# Mutations of a minibinder against an archaeal PIN domain protein

The target was an archaeal protein containing a PIN domain, a fold commonly associated with ribonucleases. The site considered was a largely helical surface bearing both hydrophobic and charged side chains.

Target sequence: MIVIDASAIAKYILKEEGWEHLEQYLAMGPVSVDHALLEVTNAVWKHFVLYEWVDKEIAEKMFRAIDLLPNVIPFERFQGYLKEAREIAVECRISVYDSLYISQARKYGTLLTSDKKQGKIAEGLGINVIFI

Starting binder sequence: DSDESRESAALRFQLLKYFFMLQDDIAGPGFSADDSERLWEEFDEVVAQFRRQRERADDDDDDEEDEEDREILEAFEELAEEVEEARRRRRRR

The two are predicted to dock like this:
């Protein structure tokens, strides 16, 4: 089973360059943690409010797509990964948020990420990584 | 994790994909009325495929799984109806 992190989900929702390559993996039913929903929602908010790269109509479509994500991606409670995540975060000197996905990917075996730094750390921990 | 579970995941993603594309049809650039009609027909076919898969799963009869699939389909259909209504108002006859 593949763990998809917030960076890859955001790439799909925001239609960042190369987002089409995610479709094959999304069709496989990847898993994530529920905190990803907050991160992706905030990314859309930034694009609308801070960066003004998208207008209100586009932002509302993106928010609606996020509302549908739980029907496509099983989101596990982040609390089940939090203890290991903070150990990883301290050891690897990365955020606890990023460490949630690494902890989940240790359980499931594979991390799908668009964050090269995050992916390299996961590889160093023996996790199979799909860079998108 | 069965072949049926993988097919269900693929169909759920297809529903999201076409719904996102249909929203682009209303607000996005570079589409024609023929393209829009084709996208709606494709969405309807994915809904039909999802319903057919669900009907086969009823023979195995996990009521909790059937209820979840029904709720998923209803959520996509309700949002698609909102998009279609907004589209009709923009076109004006």
């Amino acid at each position: 089973m593949i763990v998809i992190d917030a960076s890859a989900i955001a790439k799909y929702i925001l239609k960042e360059e190369g987002w089409e390559h995610l479709e094959q993996y999304l069709a496989m039913g990847p898993v994530s943690v529920d905190h990803a929903l907050l991160e992706v929602t905030n990314a859309v908010w930034k694009h609308f409010v801070l960066y003004e790269w998208v207008d209100k109509e586009i932002a509302e479509k993106m928010f609606r797509a996020i509302d549908l994500l739980p029907n496509v991606i099983p989101f596990e409670r982040f609390q089940g990964y939090l203890k290991e995540a903070r150990e990883i975060a301290v050891e690897c000197r990365i955020s606890v948020y990023d460490s949630l996905y690494i902890s989940q990917a240790r359980k499931y075996g594979t991390l799908l990420t668009s964050d090269k730094k995050q992916g390299k750390i996961a590889e160093g921990l023996g996790i199979n990584v799909i860079f998108i | 994790d069965s072949d049926e579970s993988r097919e269900s995941a693929a169909l759920r993603f297809q529903l999201l994909k076409y719904f996102f594309m249909l929203q682009d049809d209303i607000a996005g650039p570079g589409f024609s009325a023929d393209d829009s009609e084709r996208l709606w027909e494709e969405f309807d076919e994915v809904v039909a495929q999802f319903r057919r898969q669900r009907e086969r799963a009823d023979d195995d009869d996990d009521d909790e799984e059937d209820e979840e699939d029904r709720e998923i389909l209803e959520a996509f259909e309700e949002l698609a109806e909102e998009v279609e209504e907004a589209r009709r108002r923009r076109r004006r006859r």

All structures and binding outcomes described here were computed, not measured. The 93-residue starting binder, which served as the initial running best, could not be placed reliably on the target.

## D1->A/R12->Q

Binder D1 lay in a loop and R12 in helix 1, neither with assignable contacts. The binder bearing D1->A/R12->Q was predicted to underperform the running best. It also lacked a reliable placement, leaving the decline unexplained.

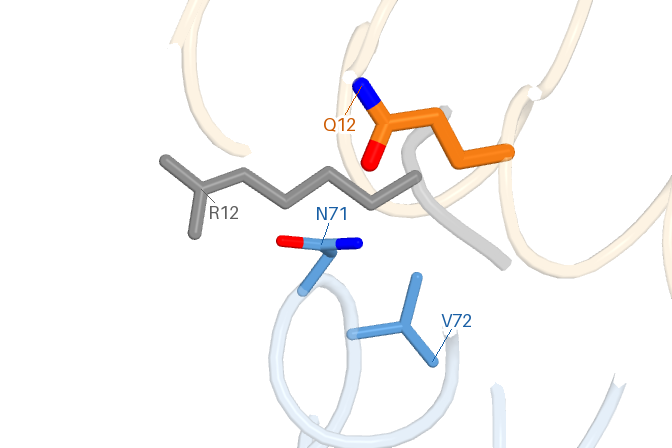
R12->Q near target N71 and V72, with the old side chain gray, the new one orange and target residues blue. Only one of the repeated predictions is pictured each time, with dashes for its possible hydrogen bonds; some don't hold up in repeat predictions, and the text doesn't count them.

## L16->P/A27->L/E82->G

Binder L16 and A27 (helix 1) and E82 (helix 3) had no established partners. The predicted effect on binding was unfavorable, and the placement stayed uncertain. Proline and glycine both tend to destabilize helices, which may have contributed.

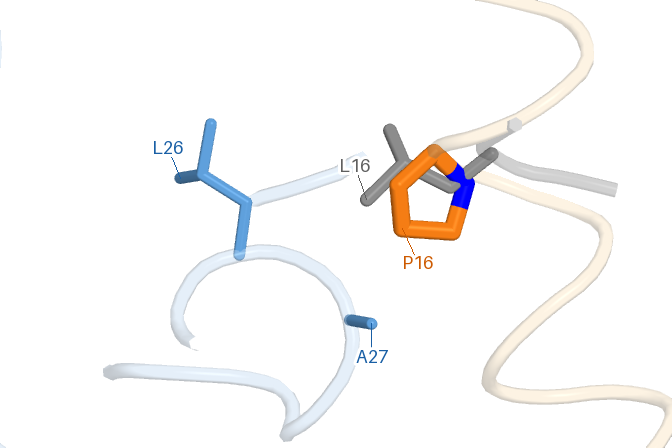
L16->P near target L26 and A27, with the old binder superposed on the new pose.

## A10->I

Binder A10, in helix 1, likewise had no defined contacts. The outcome of A10->I was a predicted loss of binding. No dependable interface emerged to explain it.

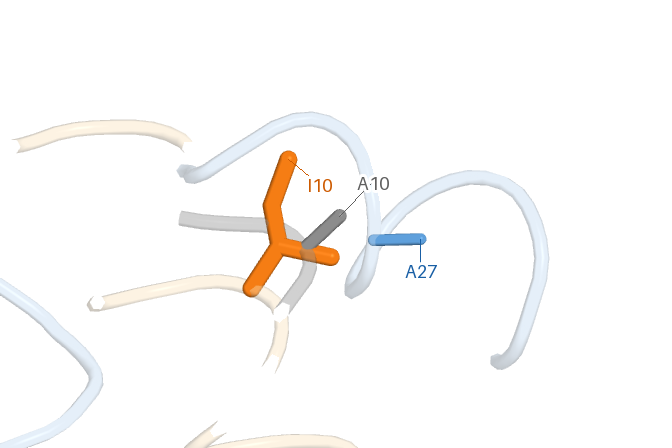
A10->I near target A27.

## G28->L/F76->H

Neither binder G28 (loop) nor F76 (helix 3) had known partners. The variant showed reduced binding in the prediction. With its position still unresolved, neither mutation could be singled out.

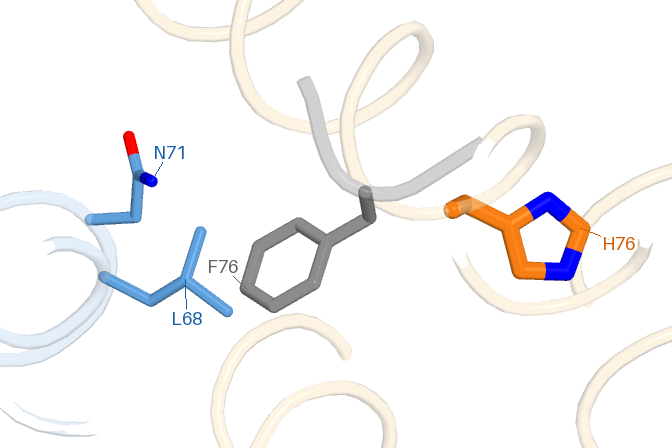
F76->H near target L68 and N71.

## F20->I/A27->T

Binder F20 and A27 both lay in helix 1, without assignable contacts. The binder bearing F20->I/A27->T was predicted to outperform the running best by a wide margin and replaced it.

A defined interface appeared. Binder I20 rested against target Y12 and A65, while T27 contacted target E57 and K61 and hydrogen-bonded to the latter. Isoleucine may have fitted the hydrophobic patch better than a bulky ring, and threonine supplied a hydroxyl that alanine lacked. Their contributions were not separated.

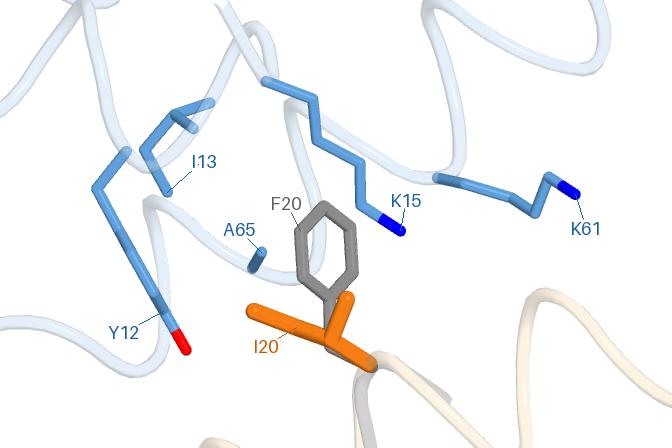
F20->I with target Y12, I13, K15, K61 and A65.

## L16->I/I20->L/E82->V

Binder L16 lay against target L68 and V72, I20 against target Y12 and A65, and E82 formed a salt bridge with target R64. The predicted effect was strongly unfavorable. The binder no longer had a reliable placement, possibly because two hydrophobic contacts were reshaped and a charge was removed at once.

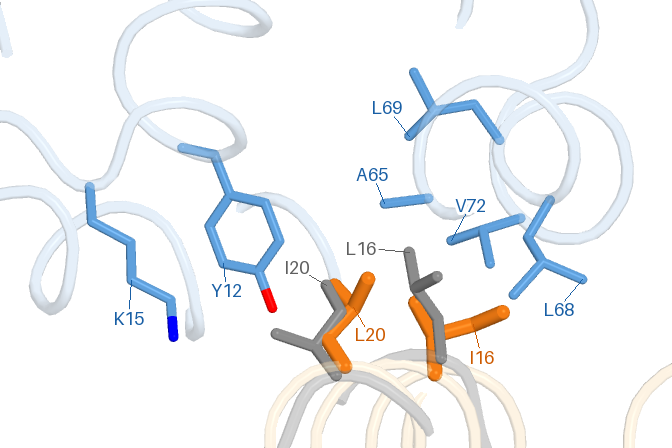
L16->I/I20->L with target Y12, K15, A65, L68, L69 and V72.

## A75->T

Binder A75, in helix 3, only grazed target L68. The outcome of A75->T was a large predicted loss of binding, and the placement became uncertain. So light a contact did not explain this, although a larger, β-branched residue might have crowded the interface or weakened the helix.

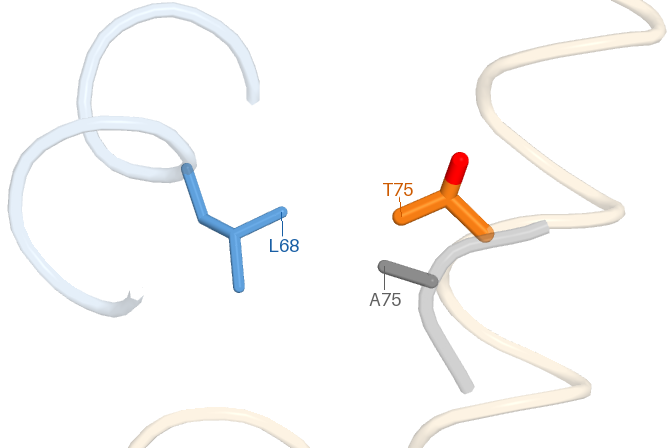
A75->T beside target L68.

## E82->D

Binder E82 was paired with target R64. The E82->D variant showed reduced predicted binding.

Aspartate kept the salt bridge, but the binder shifted. Binder F19 traded target L68 for K61 and A65, L16 left target V72, and the backbone hydrogen bond between binder A10 and target A27 gave way, while a backbone bond appeared between binder I20 and target K15. Reaching the arginine with a shorter side chain may have displaced these other contacts.

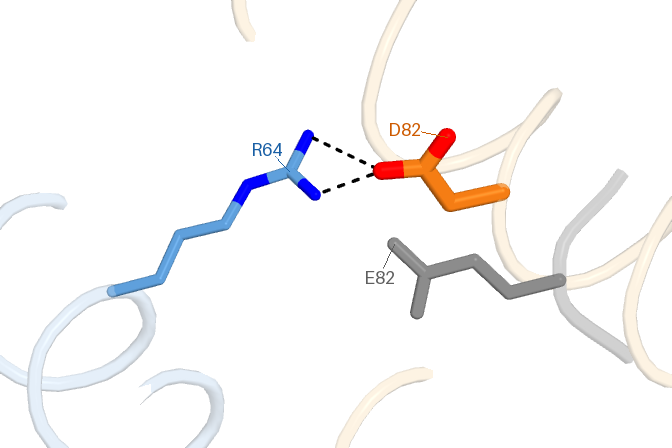
E82->D with target R64, the old binder superposed on the new pose.

## R12->T/F19->Q/A75->L

Binder R12 hydrogen-bonded to the backbone of target N71, F19 lay against target R64 and L68, and A75 brushed that same leucine. The binder bearing these mutations was predicted to fall far below the running best. It had no dependable placement. Losing the arginine's reach, losing the aromatic surface and enlarging position 75 were all plausible causes.

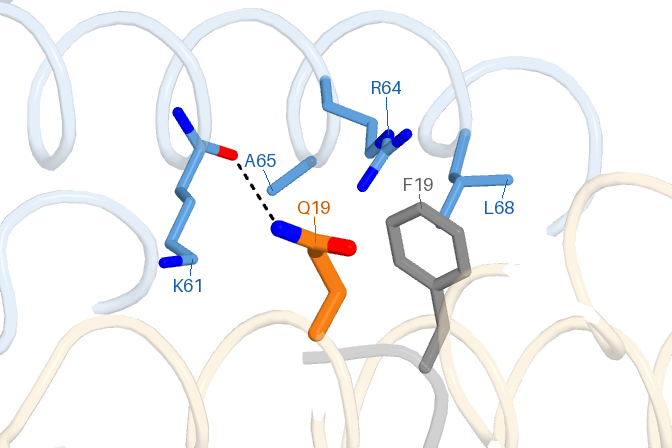
F19->Q with target K61, R64, A65 and L68.

## K17->M

Binder K17, in helix 1, lay along target E23 and formed a salt bridge with it. The computed effect on binding was strongly unfavorable, and the interface was no longer well defined. Methionine offered similar length without charge, suggesting that the ion pair was important.

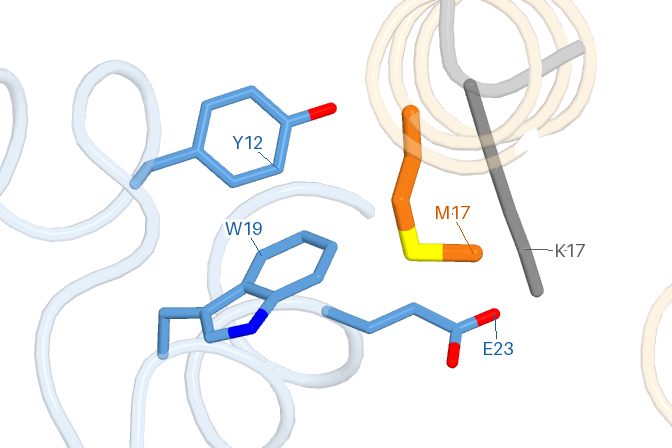
K17->M with target Y12, W19 and E23.

## L16->I

Binder L16, in contact with target L68 and V72, was now mutated alone. The outcome was a large predicted loss of binding, without a reliable placement. Isoleucine is similarly hydrophobic but branches closer to the backbone, so shape probably mattered here. This mutation could by itself have accounted for the decline of L16->I/I20->L/E82->V.

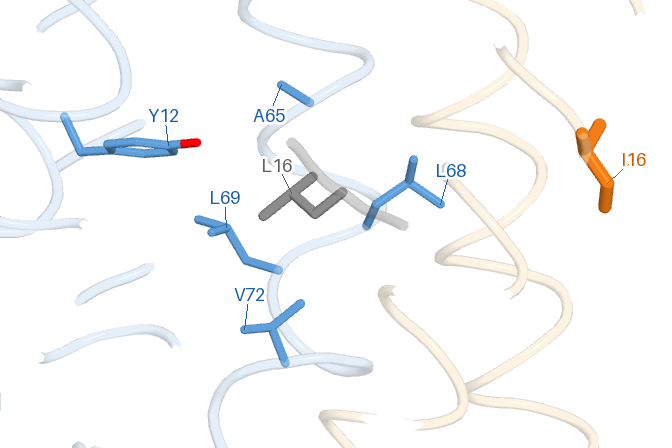
L16->I with target Y12, A65, L68, L69 and V72, the variant superposed on the earlier design's pose.

## S32->N/I72->T

Binder S32, in a loop, had no persistent target contact, whereas I72 in helix 3 touched target N71. The variant showed improved predicted binding and became the running best.

Binder N32 remained uninvolved, but T72 kept its contact and added a hydrogen bond to target N71. Binder F76 and L79 settled against target L68, with F76 also reaching N71, although the E82 salt bridge was lost. Matching a hydroxyl to the target's amide was a likely benefit, but it was not tested alone.

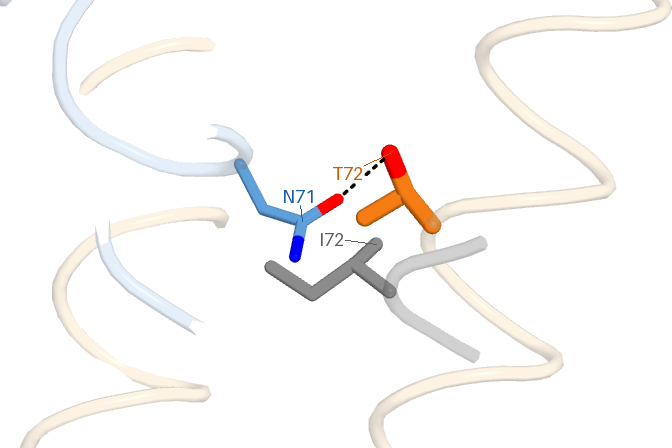
I72->T with target N71, the old binder superposed on the new pose.

## E68->W

Binder E68, in helix 3, made no lasting contact with the target. The binder bearing E68->W was predicted to far outperform the running best and was carried forward.

The tryptophan lay against target N71 and P74 and hydrogen-bonded to the backbone of target P70. Its indole, combining a broad surface with a hydrogen-bond donor, apparently suited this junction of helix and loop. Elsewhere, binder L16 reached target A65 and the E82 salt bridge returned, while binder F13, Q23 and F76 lost contacts with target V72, K61 and N71, respectively.

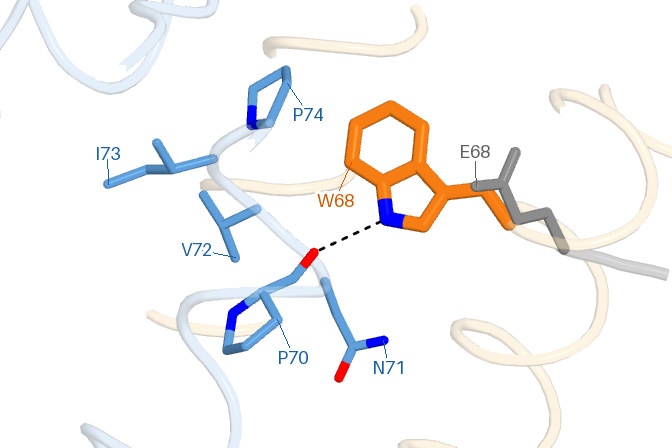
E68->W with target P70, N71, V72, I73 and P74.

## W68->H/L79->M

Binder W68 engaged target P70, N71 and P74, and binder L79 rested on target L68. The predicted effect on binding was unfavorable.

Binder H68 only skimmed target P70 and N71, without the hydrogen bond, while M79 touched target R64 as well as L68. The surrounding contact changes that had accompanied tryptophan were reversed. The smaller ring probably covered too little surface, though methionine may have shared responsibility.

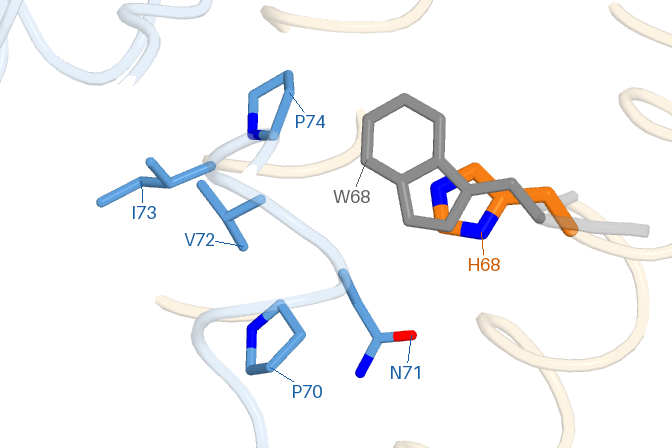
W68->H with target P70, N71, V72, I73 and P74.

## Q14->L/A33->E/R54->V

Binder Q14 (helix 1), A33 and R54 (both helix 2) had no sustained target contacts. The outcome was a predicted gain in binding, and the variant became the running best. The new residues also made no steady contacts, and binder L16 lost target A65. The interface therefore did not explain the gain, which may have arisen within the binder's own fold.

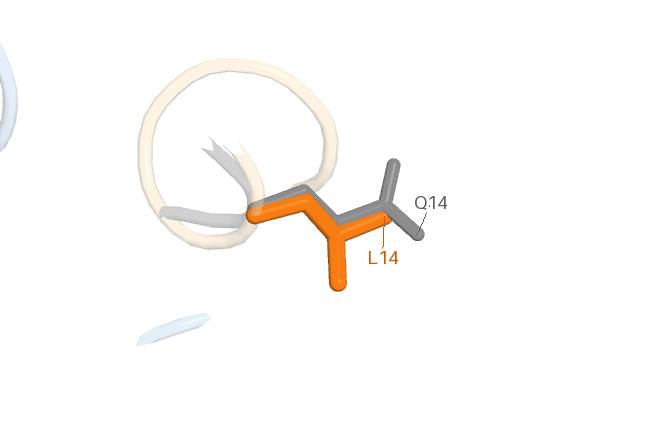
Q14->L, with no target residue close enough to be drawn.

## F13->T/I20->V/Q23->M

In helix 1, binder F13 spanned target Y12, E23, L26 and A27, I20 contacted target Y12 and A65, and Q23 lightly touched target K61 and R64. The variant showed greatly reduced predicted binding.

Binder T13 hydrogen-bonded to the backbone of target L26 and A27 but kept packing only against L26. Binder V20 and M23 merely grazed target K15 and K61, respectively. Binder R12 gained target V72, while A10 lost its backbone bond to target A27. The new contacts apparently could not compensate for the lost hydrophobic surface.

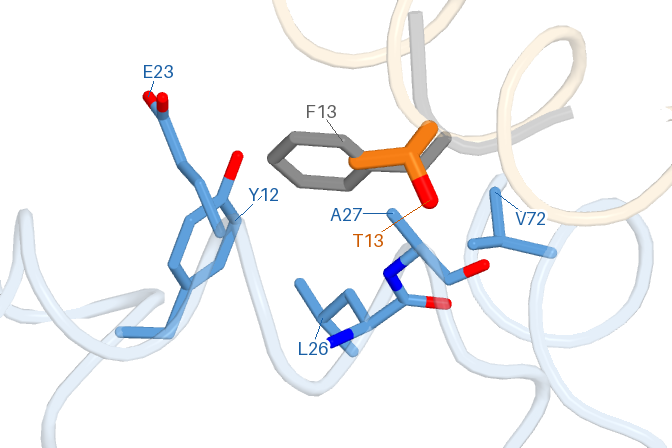
F13->T with target Y12, E23, L26, A27 and V72.

## Final design and what the predictions favored

The best design carried Q14->L/F20->I/A27->T/S32->N/A33->E/R54->V/E68->W/I72->T. It had a confidently modelled interface and was predicted to bind far better than the start.

Final binder sequence: DSDESRESAALRFLLLKYFIMLQDDITGPGFNEDDSERLWEEFDEVVAQFRRQVERADDDDDDEEDEWDRETLEAFEELAEEVEEARRRRRRR

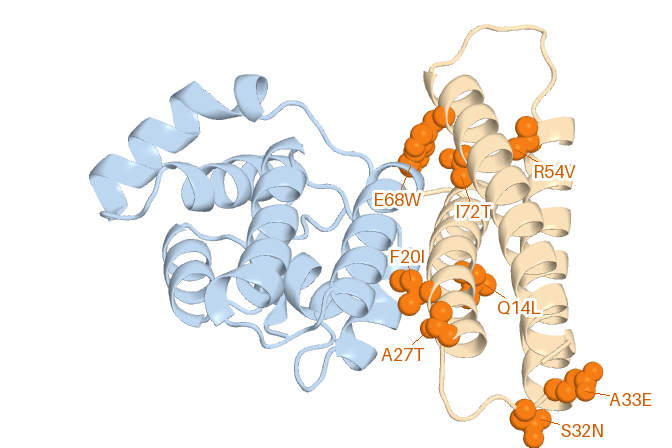
The final complex, with the target pale blue, the binder pale orange and side chains differing from the start as orange spheres.

The predictions favored a hydrophobic face on binder helix 1: aromatic F13 over target Y12, L26 and A27, leucine at 16 against target L68 and V72, F19 by target R64 and L68, and isoleucine at 20 against target Y12 and A65. On helix 3, they favored tryptophan at 68 along target P70 to P74, with binder F76 and L79 covering target L68.

Polar partners completed the modelled interface. Binder K17, D24 and E82 formed salt bridges with target E23, K61 and R64, respectively. Binder T27 hydrogen-bonded to target K61, R12 and T72 to target N71, and the A10 backbone to that of target A27.

Single mutations argued against isoleucine at binder position 16, removing the charge at 17, threonine in place of the small alanine at 75, and shortening the glutamate at 82. Less directly, combined mutations argued against shrinking the side chains at 13, 19, 20 and 68.